User: Which surface of the target does this binder cover? The target is a signal transduction histidine kinase from Thiohalobacter, perhaps one domain of it, and the binder is a nanobody. Residues are numbered sequentially along each chain.
Target sequence: MNRPSTNTAVTAEHPHRDVLEAALMYLMTRYTQKPCPGLARGIMHHLQMLLAHPDLADSPVDRSAYESLLNDWGLIAFEHNCPVHAAGAAGQSMH
Starting binder: DVQLQASGGGSVQAGGSLRLSCVASQNNGRILVAGWYRQVPGSQRERVALISLGNSTFAGSVEGRFTISRDNAKNSIYLQMNNLKPEDSAVYYCRALFYDNYWGQGTQVTVSS

Backbone model:
């Protein structure tokens, strides 16, 4: 009954999946309270870590859900740091 | 940090074509979202094309004439511009999202009537 003894290394390089999911839910909640670019980037970063996580390797439904979220939050983050000029917003911000 | 290098601009007669390239420095990861923007002097920068993981969208004035593509293996984004018109003359800028958003330097497009 030898379980792999490498789980502590996963925490250093790949935080546990449940930790990533809890952080993601926290950041999404914070975003609904006060939208900002840093929260959107943090949400994306956690989604990318989840998609790279070994626990999702054989979970195609979960991967599909996180890929869809990454696309949605990628668009949100992209728009946060760019002036919304197509809608007639003033200014010359280059973010 | 990431730097984007835009190129491929130049002068062309109306009806002509140009292909713009935007190449990211190494260590960028996957390009998740990217866009091309243009600006004429005295005006604000406007988006002409956007590509996401699943979709591409275009400003109405360029729809059907411009296409956008991404090559993550080459860290590159492209804008193919066909049937160019004098009103397409502008400085064109690429923008890409990896971990964060980055802008390229502009490349001038000039379309003569």
């Amino acid at each position: 009954m030898n379980r792999p003894s490498t789980n502590t290394a996963v925490t250093a390089e790949h935080p546990h999946r449940d930790v990533l999911e809890a952080a993601l839910m926290y950041l999404m909640t914070r975003y609904t309270q006060k939208p900002c670019p840093g929260l959107a980037r943090g949400i994306m970063h956690h989604l990318q870590m989840l998609l790279a996580h070994p626990d999702l390797a054989d979970s195609p439904v979960d991967r599909s859900a996180y890929e869809s979220l990454l696309n949605d939050w990628g668009l949100i983050a992209f728009e946060h740091n760019c002036p919304v000029h197509a809608a007639g917003a003033a200014g010359q911000s280059m973010h | 940090d990431v730097q984007l290098q835009a190129s491929g601009g130049g002068s062309v007669q109306a009806g002509g074509s140009l292909r713009l390239s935007c190449v990211a420095s190494q260590n960028n990861g996957r390009i998740l979202v990217a866009g091309w923007y243009r600006q004429v002097p005295g005006s604000q920068r406007e988006r002409v094309a956007l590509i996401s993981l699943g979709n591409s969208t275009f400003a109405g004035s360029v729809e059907g004439r411009f296409t956008i593509s991404r090559d993550n293996a080459k860290n590159s984004i492209y804008l193919q511009m066909n049937n160019l018109k004098p009103e397409d003359s502008a400085v064109y800028y690429c923008r890409a999202l990896f971990y964060d958003n980055y802008w390229g330097q502009g490349t001038q497009v000039t379309v003569s009537s």

Model: A mostly helical one. Its greasy centre is target L70, G74, L75 and F78, with M44 alongside. Charged R41 and E79 and polar N71 and N81 surround it. The binder's CDR1 and CDR2 cover L70, N71 and L75, while CDR3 reaches R41, M44 and F78. The structures are computed, and so is every effect I report, which rests on how a structure prediction model rates the interface; nothing is measured. The incumbent is the best design so far, and each step is compared with it.

User: Take R30K + R95V + N101Y first, one substitution in CDR1 and two in CDR3.

Model: Together they are predicted to destabilize the complex strongly, so the incumbent stays. R95 hydrogen-bonds to the backbone of target F78 and lies against F78, N81 and C82. N101 bonds to the backbone of A77, while R30 only grazes L70. None of the new side chains is placed reliably. Valine cannot hydrogen-bond through its side chain, which may be part of the loss.

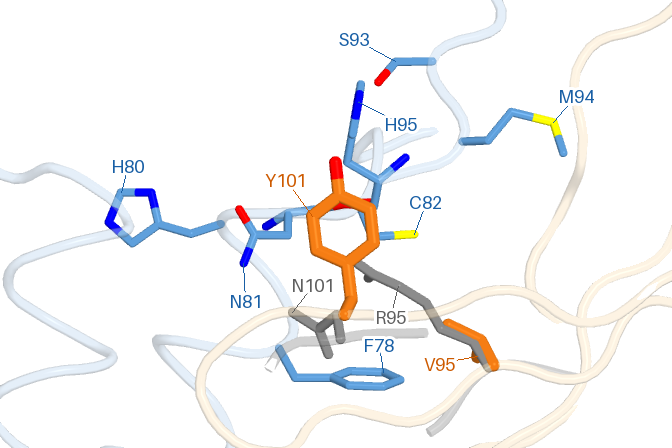
R95V and N101Y near target F78, N81 and C82, variant laid onto the earlier pose; old side chains gray, new orange, target residues blue. In every panel, a dashed line is a polar contact in that particular model; the description keeps to bonds found in a majority of the models.

User: And L32I + L50I + D100E, spread over all three CDRs?

Model: Computed binding is essentially unchanged, and the incumbent is kept. I32 still covers target L70 and adds M44, and I50 stays on F78. E100 loses D100's salt bridge with R41 and only brushes it. The likely reason for the small effect is that each substitution keeps its side chain's character, greasy or acidic.

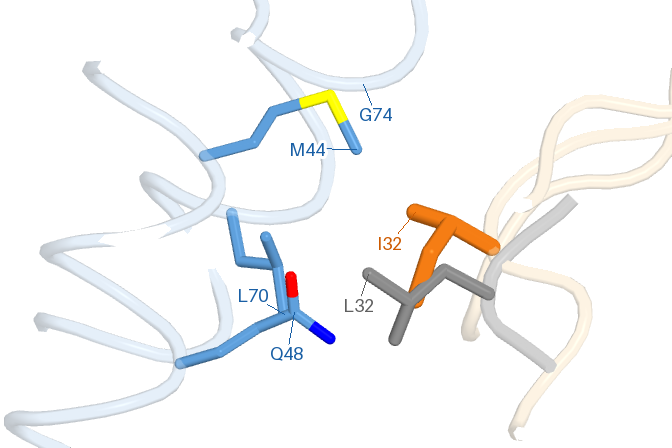
L32I beside target M44 and L70.

User: What does V33D + R95W + A96I do, in CDR1 and CDR3?

Model: It is expected to hurt badly, and the incumbent stands. V33 sits against target G74, L75 and F78, A96 lightly touches F78, and R95 holds the F78 backbone. The model gives no dependable position for any replacement. An acid at 33 would put charge against a greasy patch, a plausible contributor, though the three effects can't be separated.

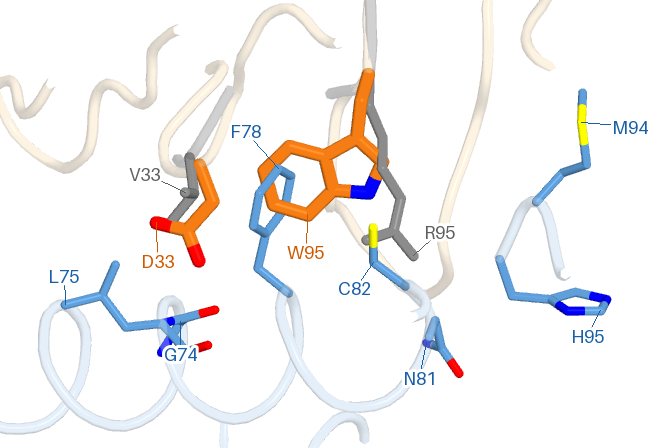
V33D and R95W near target G74, L75 and F78, variant laid onto the earlier pose.

User: How about V33I + L53F, in CDR1 and CDR2?

Model: Predicted affinity falls, though not drastically, so the incumbent remains. I33 keeps V33's contacts with target G74, L75 and F78. F53 still covers L70 and N71, but the hydrogen bond from the backbone of residue 53 to N71 is gone, as is S52's contact with L75. The bulkier side chains may disturb a close fit.

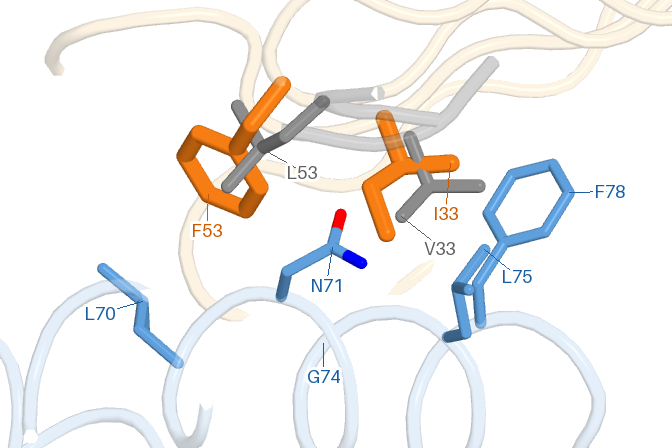
V33I and L53F against target L70, N71, L75 and F78.

User: A34Y + L53N, again CDR1 and CDR2?

Model: A large drop in computed binding; the incumbent is unchanged. A34 barely meets target F78, and L53 covers L70 and N71. Neither new side chain has a trustworthy placement. Asparagine is less greasy than leucine, and tyrosine far larger than alanine, so either could contribute.

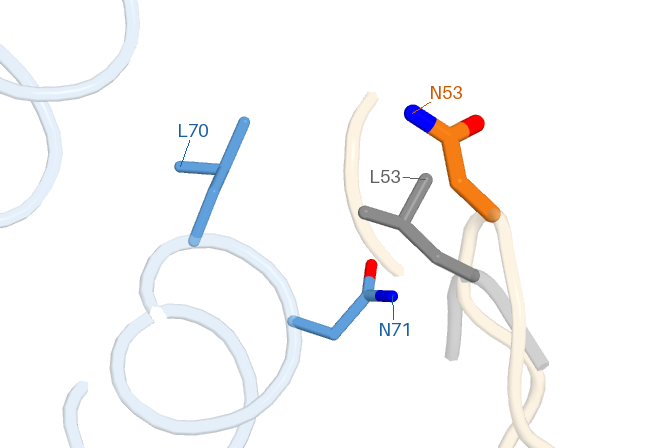
L53N near target L70 and N71.

User: Next, L50W in CDR2 + N101D in CDR3?

Model: This pair is predicted to destabilize the complex severely, and it is not carried forward. L50 rests on target F78, which N101 also touches while bonding to the A77 backbone. The model is unsure where W50 and D101 go. Tryptophan's size and aspartate's charge are both possible causes.

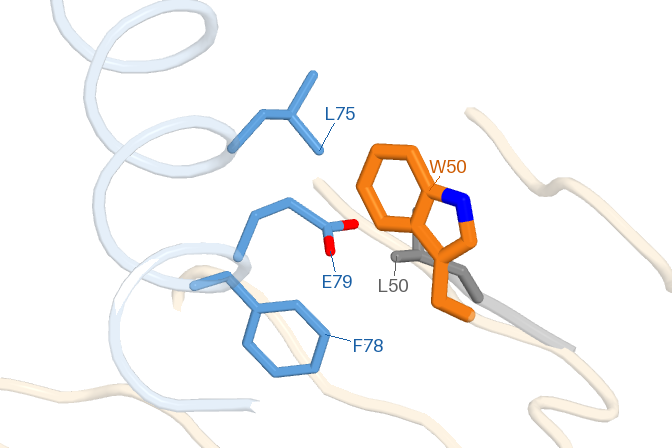
L50W near target L75, F78 and E79, variant laid onto the earlier pose.

User: What of S52L in CDR2 + A96V + L97K in CDR3?

Model: Predicted affinity falls steeply, leaving the incumbent in place. S52 lies on target L75, A96 skims F78, and L97 fills the space among M44, G74 and F78. No replacement settles into a clear position. Lysine's charge suits L97's greasy surroundings poorly, a likely but unisolated part of the loss.

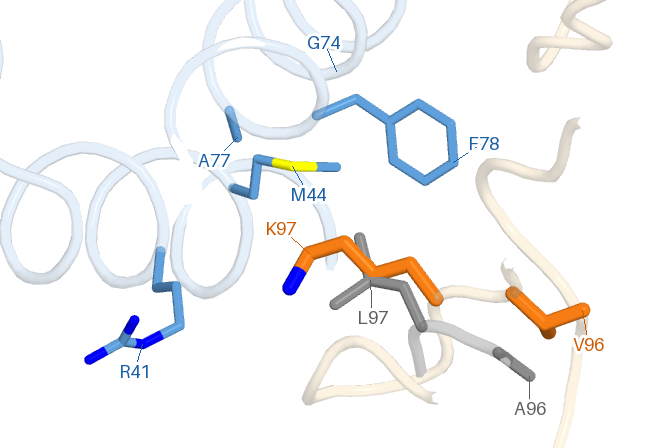
A96V and L97K near target M44, G74, A77 and F78.

User: S52I + N101M, in CDR2 and CDR3?

Model: Expected to hurt a great deal, so the incumbent holds. S52 touches target L75; N101 pairs with the A77 backbone and lies on F78. Both new positions are uncertain. Two polar side chains become greasy ones, and methionine lacks the amide that N101 offers, which may matter.

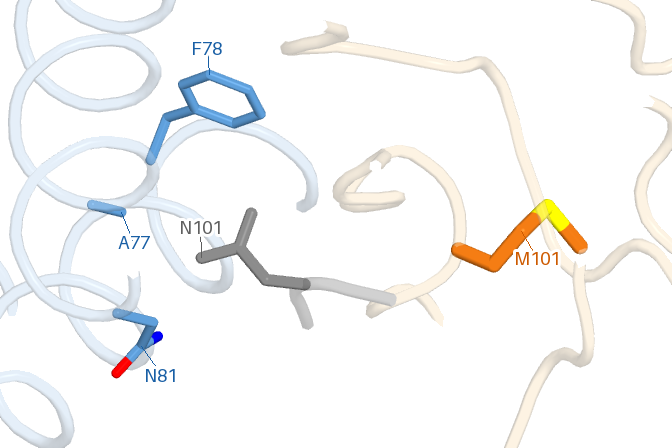
N101M near target A77, F78 and N81, variant laid onto the earlier pose.

User: Then G35Q in CDR1 + L50V in CDR2?

Model: Computed binding goes down markedly, and the incumbent stays. G35 just reaches target F78, where L50 also packs. The model places neither Q35 nor V50 with confidence. Glutamine is much bigger than glycine, so crowding is a reasonable suspicion, but valine's share is unknown.

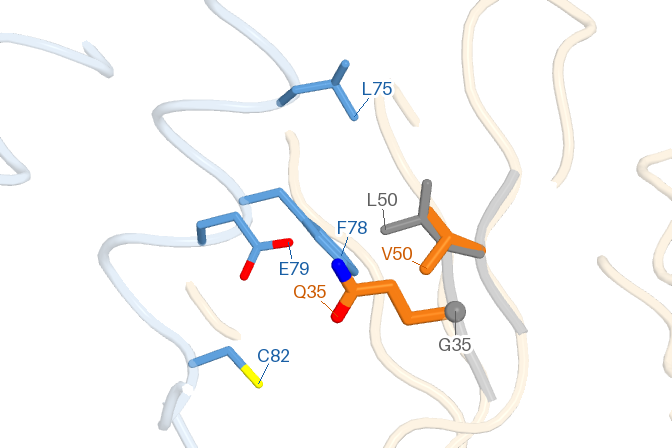
G35Q and L50V near target L75 and F78, variant laid onto the earlier pose.

User: R95V + Y99R, both in CDR3?

Model: The complex is predicted to be strongly destabilized; the incumbent is retained. R95 bonds to the backbone of target F78, and Y99 stacks near H45. Positions for V95 and R99 are unreliable. Valine again removes a charged, hydrogen-bonding side chain, while R99 adds positive charge in a region that includes target R41.

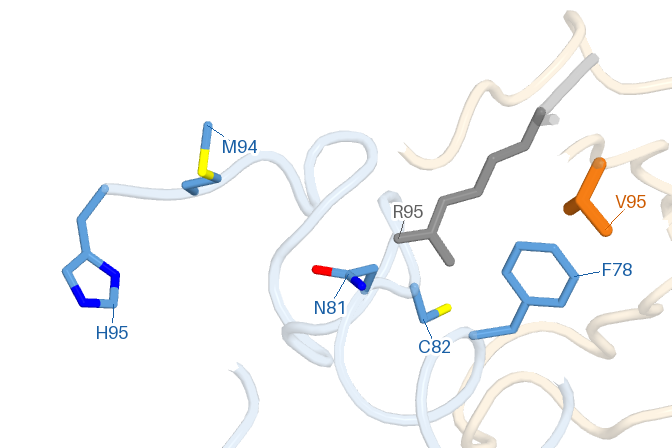
R95V near target F78, N81 and C82.

User: L50P in CDR2 + D100I in CDR3?

Model: Predicted affinity falls by a clear but not extreme margin, and the incumbent continues. L50 covers target F78, and D100 forms a salt bridge with R41. The new side chains have no firm placement, but isoleucine is uncharged and cannot make that salt bridge, a probable part of the cost.

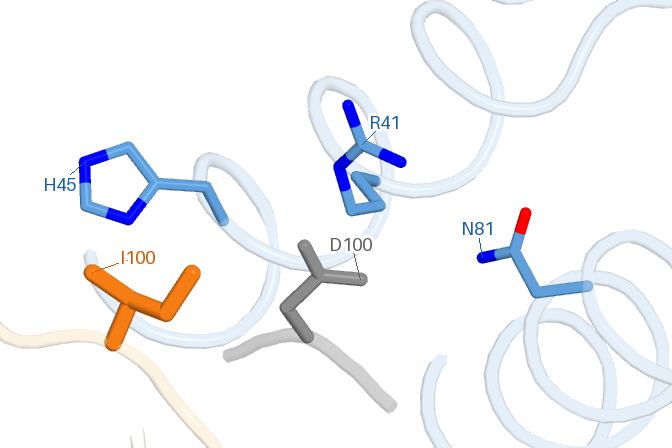
D100I near target R41, H45 and N81, variant laid onto the earlier pose.

User: Does L50H + N101K, in CDR2 and CDR3, change anything?

Model: Yes, it is expected to hurt heavily, so the incumbent is untouched. The step replaces L50 on target F78 and N101, which bonds to the A77 backbone. Neither H50 nor K101 is modelled with assurance. Histidine is more polar than leucine, a poorer match for F78.

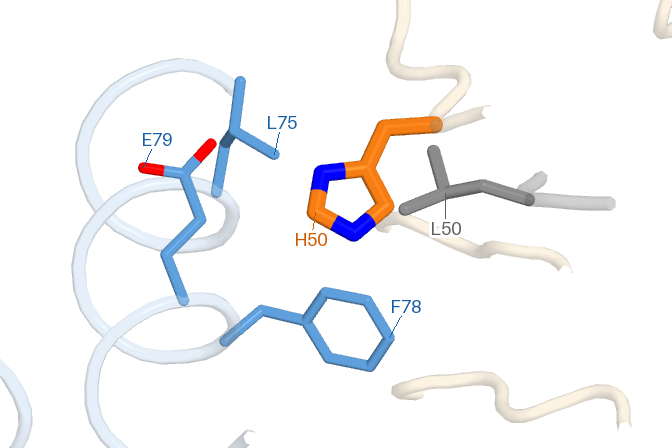
L50H near target L75, F78 and E79.

User: L50F + Y99W + N101E?

Model: Computed binding goes down, moderately, and the incumbent remains. Leucine on target F78, tyrosine on H45 and asparagine at the A77 backbone are all replaced, with no reliable pose for the newcomers. Glutamate brings a charge where N101 is neutral, one possible reason among three substitutions.

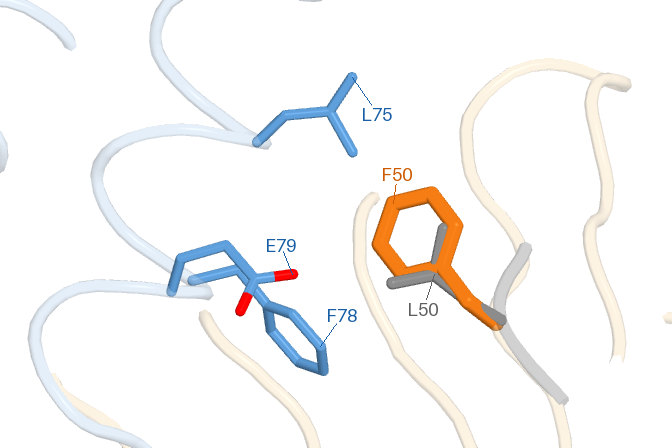
L50F near target L75 and F78, variant laid onto the earlier pose.

User: L32I in CDR1 + N55T in CDR2 + Y99D in CDR3?

Model: This step is predicted to stabilize the complex, and it becomes the new incumbent. I32 keeps target L70 and adds Q48. Residue 55 has no steady target contact before or after. D99 gives up Y99's contact with H45 and lies lightly near R41 and M44; framework Y37 also loses F78. A negative charge near R41 may help, but the contacts don't fully explain the gain.

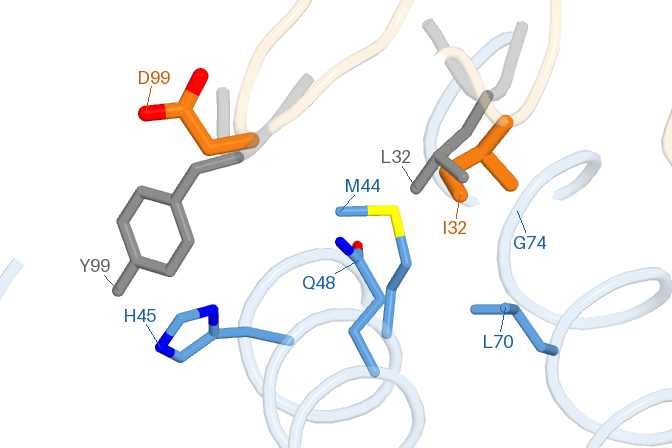
L32I and Y99D near target M44, H45, Q48 and L70.

User: On that incumbent, G54K in CDR2 + R95K in CDR3?

Model: Predicted affinity rises, and both substitutions are carried forward. G54 hardly meets target N71; K54 hydrogen-bonds to S68 and lies on S68 and N71, with a backbone hydrogen bond to N71 as well. K95 keeps R95's bond to the F78 backbone and adds one to N81. N101 also gains a bond to the F78 backbone, while I32 loses Q48. The extra polar contacts plausibly account for the gain, though the two substitutions aren't separated.

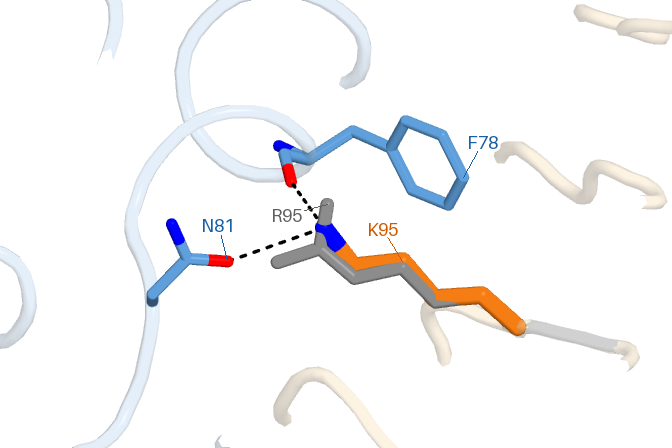
R95K near target F78 and N81, old binder laid onto the new pose.

User: And L50F + D100G on the updated incumbent?

Model: Expected to hurt severely; the incumbent stays. L50 now covers target L75 and F78, but F50 keeps only L75. D100's salt bridge with R41 disappears, since glycine has no side chain to make it, and G100 merely brushes R41. Both losses fit the drop.

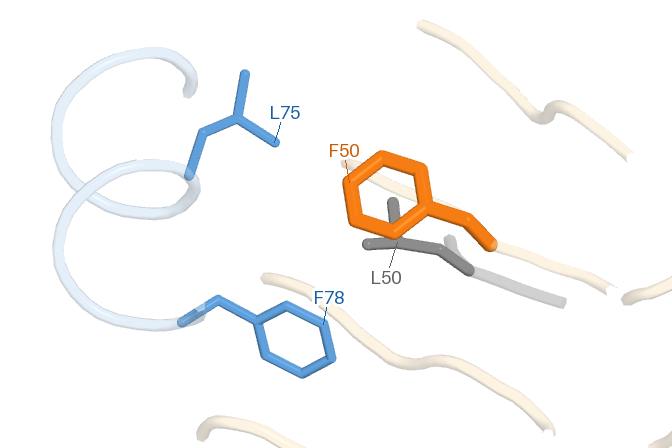
L50F near target L75 and F78.

User: So which design comes out on top?

Model: The one carrying L32I, G54K, N55T, R95K and Y99D. Its computed binding is far above the start's, though the modelled interface is only moderately certain. There, R30 also forms a salt bridge with target E67, and S52 hydrogen-bonds to N71.
Final binder: DVQLQASGGGSVQAGGSLRLSCVASQNNGRIIVAGWYRQVPGSQRERVALISLKTSTFAGSVEGRFTISRDNAKNSIYLQMNNLKPEDSAVYYCKALFDDNYWGQGTQVTVSS

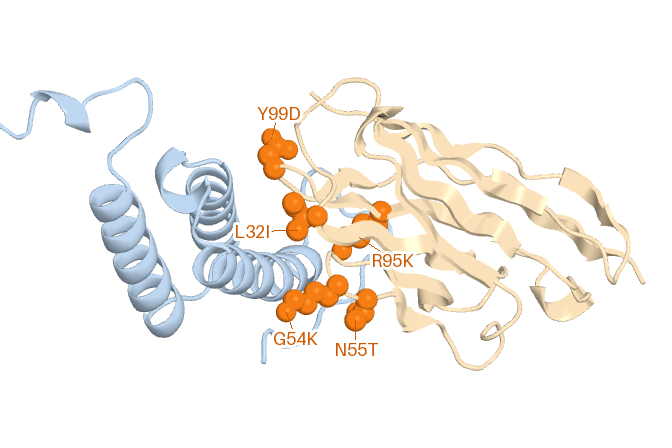
The whole final complex, target pale blue and binder pale orange, with side chains that differ from the start as orange spheres.

User: What does this target want from a binder?

Model: The predictions favor a greasy core with polar and charged contacts around it. Against target L70, L75 and F78, they favor modest aliphatic side chains: isoleucine or leucine at 32, valine at 33, leucine at 50 and 53. Isoleucine at 50 is tolerated in one combination; valine, proline, histidine and the aromatics there all appear in losing ones. L97 looks worth keeping greasy near M44, G74 and F78.

Around that core, position 95 favors a long, positively charged side chain that bonds to the F78 backbone: arginine serves, lysine appears in a gain, and valine and tryptophan only in losses. N101 is best left alone, as all five replacements accompany losses. An acid at 100 suits R41, with aspartate making the salt bridge and glutamate tolerated. Lysine at 54 is promising for S68 and N71, and aspartate at 99 for the area near R41, though each arrived with other substitutions.

What to avoid is charge in the greasy centre, bulk at 34 and 35, and large greasy side chains in place of S52. Those cautions come from combined substitutions, so they are leads to test singly, not settled rules.